The target is a LuxR family transcriptional regulator from Pseudomonadota, possibly a single domain of it.

Target sequence: MLGPGVDKGDLPKFTKRELDVLSWTSQGKTAWEVSVILGMSEKTVNFHLGNAMRKLGVTSKHQAVLKCVAAGLL

Starting minibinder sequence: SSEAEREANLKLMVQEILDKAKENGKSFEEELKDRGESMKNAFESLFPPGEAKKVFVEMAQDLFEVAGYSKDEAAKKAEEFAKRFFQ

This is the structural model for those sequences.
Amino acid sequence: MLGPGVDKGDLPKFTKRELDVLSWTSQGKTAWEVSVILGMSEKTVNFHLGNAMRKLGVTSKHQAVLKCVAAGLL
Amino acid sequence: SSEAEREANLKLMVQEILDKAKENGKSFEEELKDRGESMKNAFESLFPPGEAKKVFVEMAQDLFEVAGYSKDEAAKKAEEFAKRFFQ
């Protein structure tokens, strides 16, 4: 398989909350830590992360973070 | 309003902690204490340590109040909780 060919223009448009959750997740924060940082429930954090994952077409948060990092978004 | 949204978020957070405490065979306070180090680390990602302690105590007090403690009891519990993690 060829290496990642994703650039920033290939990524879907994320909401502010989706970007916030992706950013803290990429820094190794757990859902609880992100919930504390953003002042929302873990359920709400996971909702935004799930939406971001669905937009990216991936099934794990690690894949989501890798795609965004490879594209230079994170 | 933003105050109403904050209260709704706190209620959801407390319910999630209560649910996990039940799964773990713990009280609300015991479950929250297990999360204290990560809560400290979360606020230290946003604030210098002195300010991080202040916001940690404020959130802890809010969580205890929503969990059913009186304002005075919640304040005492939040300060004791913070002492476990901040110098």
């Amino acid at each position: 398989m060829l290496g990642p060919g994703v650039d920033k223009g290939d990524l879907p448009k994320f909401t502010k909350r989706e970007l916030d959750v992706l950013s803290w997740t990429s820094q190794g924060k757990t859902a609880w830590e992100v919930s504390v940082i953003l002042g929302m429930s873990e359920k709400t954090v996971n909702f935004h992360l799930g939406n971001a994952m669905r937009k990216l077409g991936v099934t794990s948060k690690h894949q989501a973070v890798l795609k965004c990092v490879a594209a230079g978004l994170l | 309003s933003s105050e109403a949204e904050r209260e709704a978020n706190l209620k959801l957070m407390v319910q999630e902690i209560l649910d996990k405490a039940k799964e773990n065979g713990k009280s609300f306070e015991e479950e929250l204490k297990d999360r204290g180090e990560s809560m400290k680390n979360a606020f230290e990602s946003l604030f210098p340590p002195g300010e991080a302690k202040k916001v940690f105590v404020e959130m802890a007090q809010d969580l205890f109040e929503v969990a059913g403690y009186s304002k005075d009891e919640a304040a005492k519990k939040a300060e004791e909780f913070a002492k476990r993690f901040f110098q």

Nothing here rests on a binding measurement; every structure and every outcome is a prediction.

## E16Q

Binder E16, in helix 1, lies against target S41, E42 and K43 and hydrogen-bonds to the backbone of the latter two. Since it sits near the like charge of target E42, what happens when E16Q makes it neutral?

Predicted binding is much weaker, with no reliable bound arrangement, so the starting design remains the parent sequence. The carboxylate's backbone hydrogen bonds probably outweigh any repulsion.

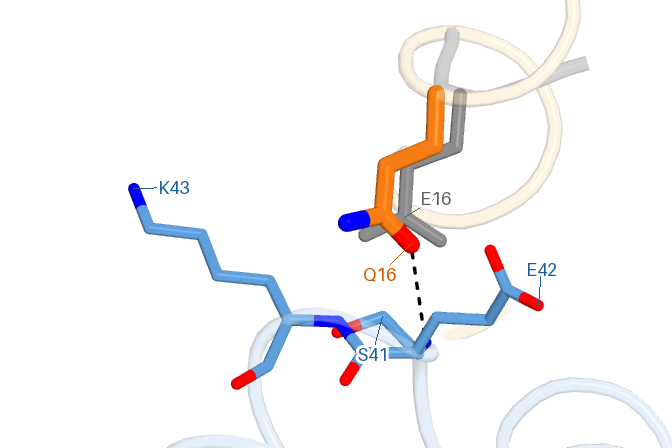
E16Q beside target S41, E42 and K43, with the old side chain gray, the new one orange and target residues blue. Dashes in these pictures mark polar contacts in a single prediction; the description keeps to bonds found in a majority of the models.

## L12H

Binder L12, a turn earlier in helix 1, rests against target S41. How does L12H fare, with a polar ring beside that serine?

The candidate ranks lower and is set aside. Its placement on the target is uncertain, but histidine may fit the space less well than leucine, and it generally favors helices less.

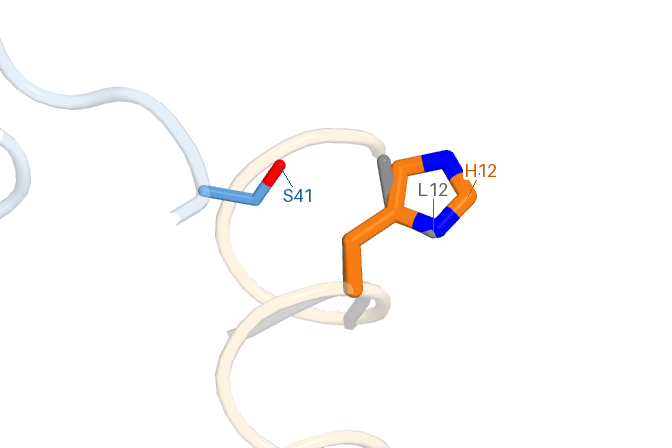
L12H with target S41.

## I17T

Binder I17, in helix 1, touches the indole of target W32. What follows from I17T, which keeps the branched shape in a smaller, more polar form?

The replacement is expected to reduce affinity sharply and is dropped. No dependable new contacts emerge; threonine likely offers the ring too little nonpolar surface.

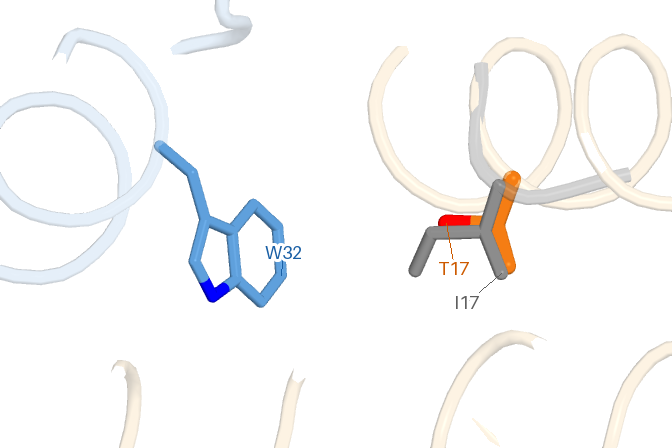
I17T next to target W32.

## M13D

Binder M13 reaches from helix 1 to target W32, M40 and S41. What does M13D do there?

It is predicted to destabilize the complex greatly, leaving the binder without a clear position, so M13 stays. A short, charged side chain would presumably lose hydrophobic contact and be costly to strip of water.

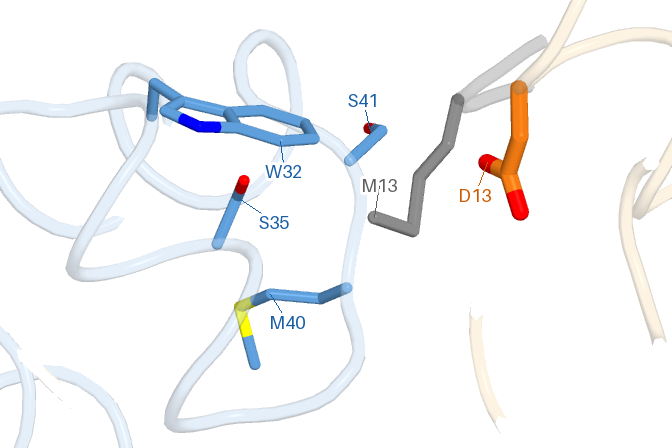
M13D overlaid on the parent sequence's pose, with target W32, S35, M40 and S41.

## L12K+E16Q

Binder L12 touches target S41, while binder E16 engages target S41, E42 and K43. How does L12K+E16Q, which makes this stretch more positive, compare with the parent sequence?

It ranks far lower, cannot be placed reliably and is discarded. E16Q alone already carries a large penalty, so the lysine evidently fails to rescue it, though its own effect is unknown.

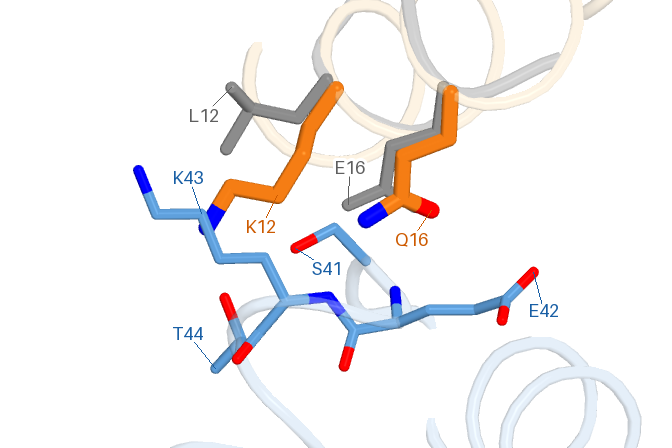
L12K+E16Q superimposed on the parent sequence's pose, with target S41, E42, K43 and T44.

## E16N+F43W

Binder E16 bonds to the backbone of target E42 and K43, and binder F43, in helix 2, meets target V36. What comes of shortening one and enlarging the other in E16N+F43W?

Predicted binding is far weaker, and neither replacement is kept. The geometry is unresolved: asparagine may fall short of the backbone, tryptophan may crowd its neighbors, or both.

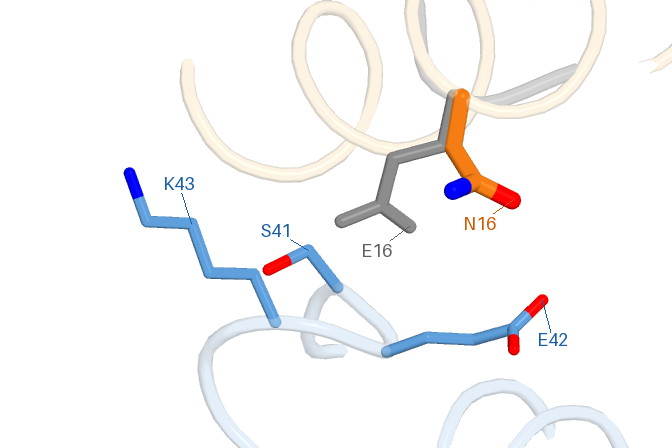
E16N laid onto the parent sequence's pose, near target S41, E42 and K43.

## R35Q

Binder R35, in helix 2, lies against target W32, hydrogen-bonds to it through its own backbone, and forms a salt bridge with target E42. What if R35Q puts a neutral amide here?

The candidate ranks far lower, and arginine stays. No trustworthy complex emerges, but glutamine cannot form the salt bridge and probably covers less of the ring.

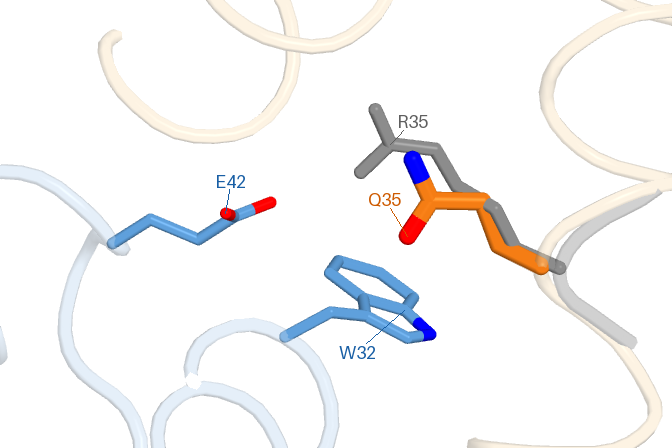
R35Q with target W32 and E42.

## R35M

Binder R35 offers a long side chain to target W32 and a charge to target E42. How does the long but nonpolar methionine of R35M compare?

It is expected to reduce affinity greatly and is not adopted. Although its contacts are uncertain, the result suggests that nonpolar length cannot substitute for arginine's flat, charged tip.

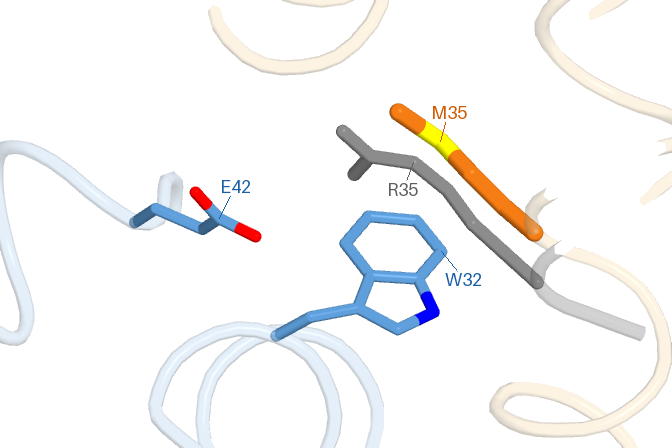
R35M beside target W32 and E42.

## S45K

Binder S45, further along helix 2, touches target W24 and hydrogen-bonds to target K29. Where does S45K rank?

It ranks far lower than the parent sequence, which stands. The binder finds no well-defined position, plausibly because lysine is too long for the site and brings a positive charge toward target K29.

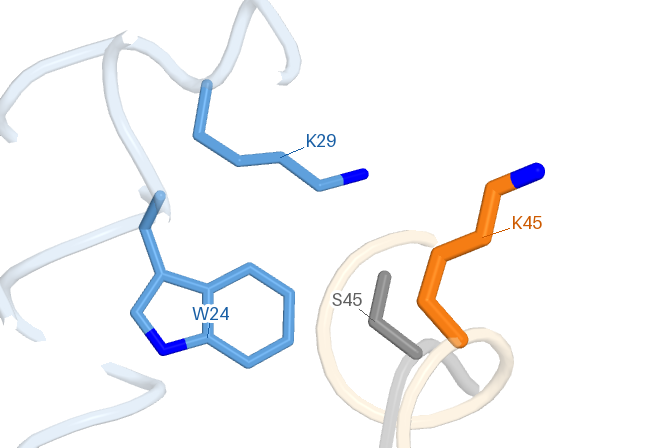
S45K near target W24 and K29.

## A42G

Binder A42, in helix 2, nestles among target E33, V36 and I37. What is the effect of removing its methyl group with A42G?

The replacement is predicted to destabilize the complex severely, so alanine is retained. With no reliable structure to inspect, the likely costs are a gap against the two nonpolar target residues and a looser helix.

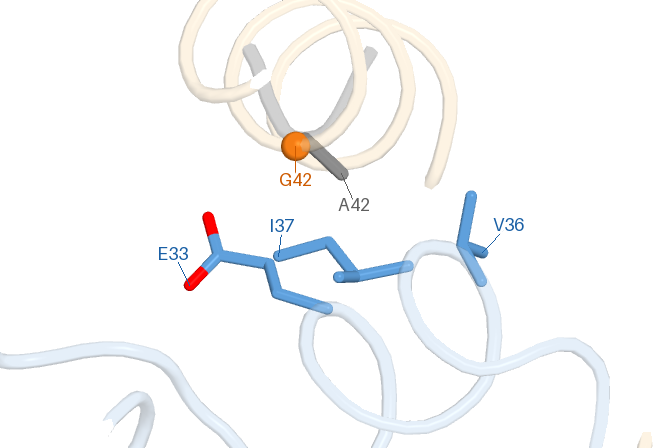
A42G among target E33, V36 and I37.

## M39I+M59I

Binder M39, in helix 2, contacts target W32 and V36, and binder M59 reaches that same valine from helix 3. What happens with M39I+M59I, which keeps both hydrophobic?

Predicted binding is much weaker, the docking is uncertain, and both methionines stay. Isoleucine branches near the backbone and may lack the necessary reach, though either replacement could be responsible.

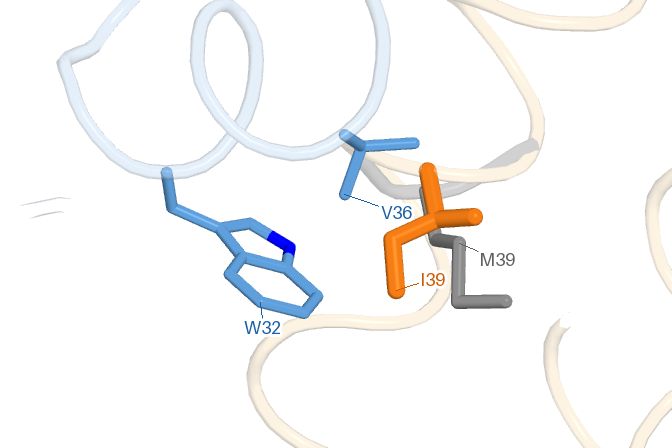
M39I overlaid on the parent sequence's pose, with target W32 and V36.

## R35E

Binder R35 leans on target W32 and pairs with target E42. What does reversing its charge with R35E bring?

The candidate ranks far lower, has no settled binding mode and is dropped. Glutamate may repel target E42, but the neutral replacements also fare badly, so the missing salt bridge is the simpler shared explanation.

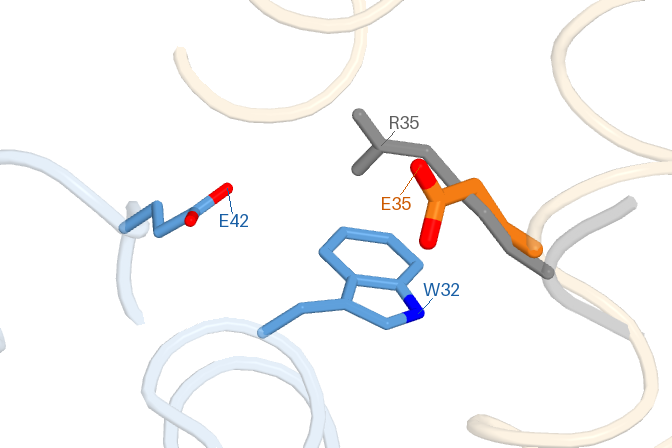
R35E alongside target W32 and E42.

## M39F

Binder M39 lies against target W32 and V36. How does M39F fare, placing an aromatic ring next to the tryptophan?

It is expected to reduce affinity substantially and is left behind. The new contacts cannot be assigned, but a rigid ring may not fit where methionine can bend.

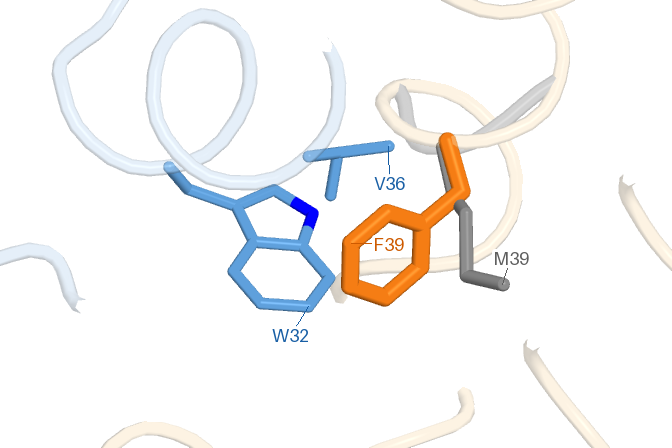
M39F superimposed on the parent sequence's pose, beside target W32 and V36.

## E16M+S38N

Binder E16 bonds to the backbone of target E42 and K43; binder S38, in helix 2, hydrogen-bonds to target W32 and touches target E33. What results from E16M+S38N?

The pair is predicted to destabilize the complex greatly, with no clear bound geometry, and is discarded. Methionine cannot reproduce the carboxylate's hydrogen bonds, and asparagine may be too bulky, but their effects cannot be separated.

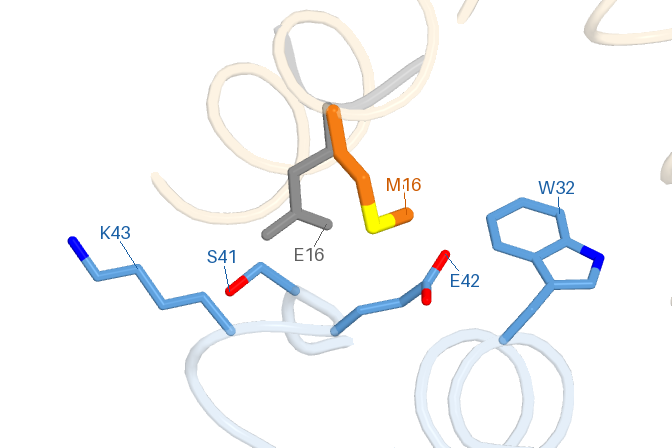
E16M laid onto the parent sequence's pose, with target W32, S41, E42 and K43.

## E16V+A42S

Binder E16 meets target S41, E42 and K43, while binder A42 meets target E33, V36 and I37. What if E16V+A42S makes the first nonpolar and the second polar?

Predicted binding is far weaker, and the parent sequence is unchanged. The binder's placement is doubtful. Valine's side chain cannot hydrogen-bond, and serine puts a hydroxyl against a partly nonpolar patch; either could contribute.

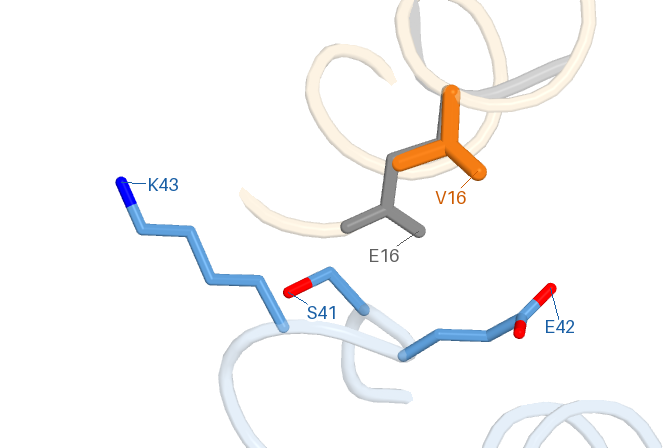
E16V overlaid on the parent sequence's pose, near target S41, E42 and K43.

## V14A+S27N

Binder V14, in helix 1, and binder S27, in a loop, make no consistent contact with the target. What does V14A+S27N do?

The candidate ranks higher and becomes the parent sequence. Neither new residue consistently touches the target, so contacts do not explain the gain. Alanine favors helices and asparagine often suits turns, so either might steady the binder's fold.

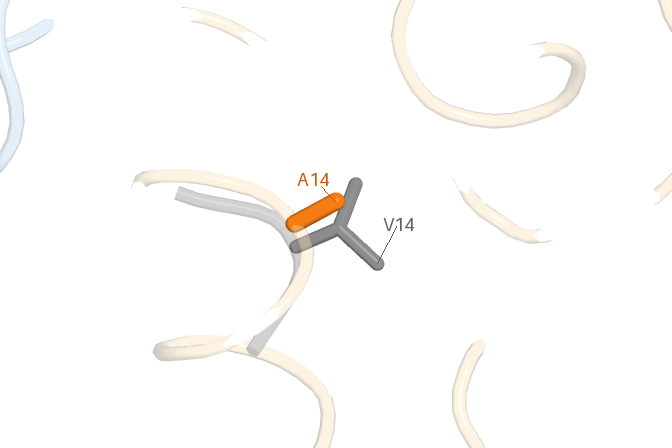
V14A, with no target residue close enough to be drawn.

## S38G

Binder S38 hydrogen-bonds to target W32 and rests against target E33. What happens when S38G removes this helix 2 side chain from the new parent sequence?

The replacement is expected to enhance affinity greatly and is kept. Binder G38 only grazes target W32 and E33. Elsewhere, binder N41 gains a hydrogen bond to target E33, and binder M39 loses contact with target V36. Removing the side chain may let helix 2 settle differently, a gain that would outweigh serine's lost hydrogen bond.

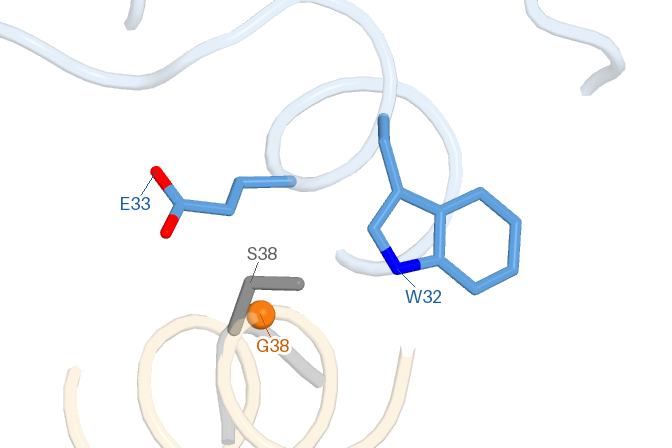
S38G beside target W32 and E33.

## What the target wants

The best design is V14A+S27N+S38G, which ranks far higher than the start and has a confidently predicted interface.

Final sequence: SSEAEREANLKLMAQEILDKAKENGKNFEEELKDRGEGMKNAFESLFPPGEAKKVFVEMAQDLFEVAGYSKDEAAKKAEEFAKRFFQ

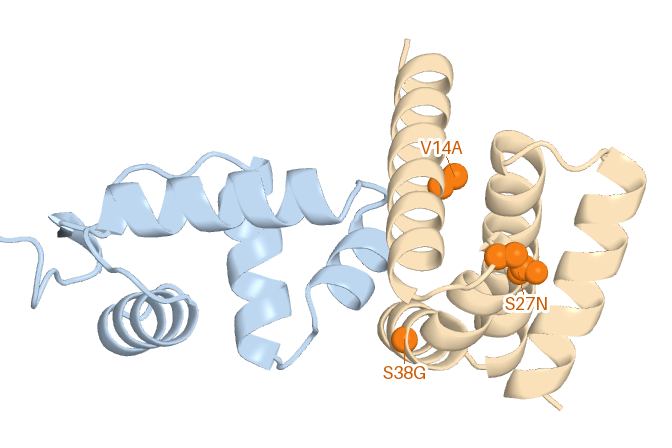
The whole final complex, with the target pale blue, the binder pale orange and side chains that differ from the start as orange spheres.

The predictions favor well-fitted hydrophobic side chains: binder M13, I17 and M39 around target W32, and binder A42, F43, L46 and M59 across the patch formed by target W24, V36 and I37. They disfavor aspartate at binder position 13, threonine at 17, phenylalanine at 39 and glycine at 42. Leucine is preferred to histidine at binder position 12, although it is not among the final contacts.

Among polar contacts, they favor binder E16 against the backbone of target E42 and K43, a positive binder R35 opposite target E42, and a small hydrogen-bonding binder S45 beside target K29. Neutralizing either charge, reversing the arginine's, or putting lysine in place of that serine is expected to weaken binding greatly. Binder N9 and N41 add hydrogen bonds to the target's G39 backbone and E33, respectively, though neither is varied here.

Finally, the predictions favor glycine at binder position 38, where the target appears to need room, and the pair A14 and N27 in the binder outside the interface.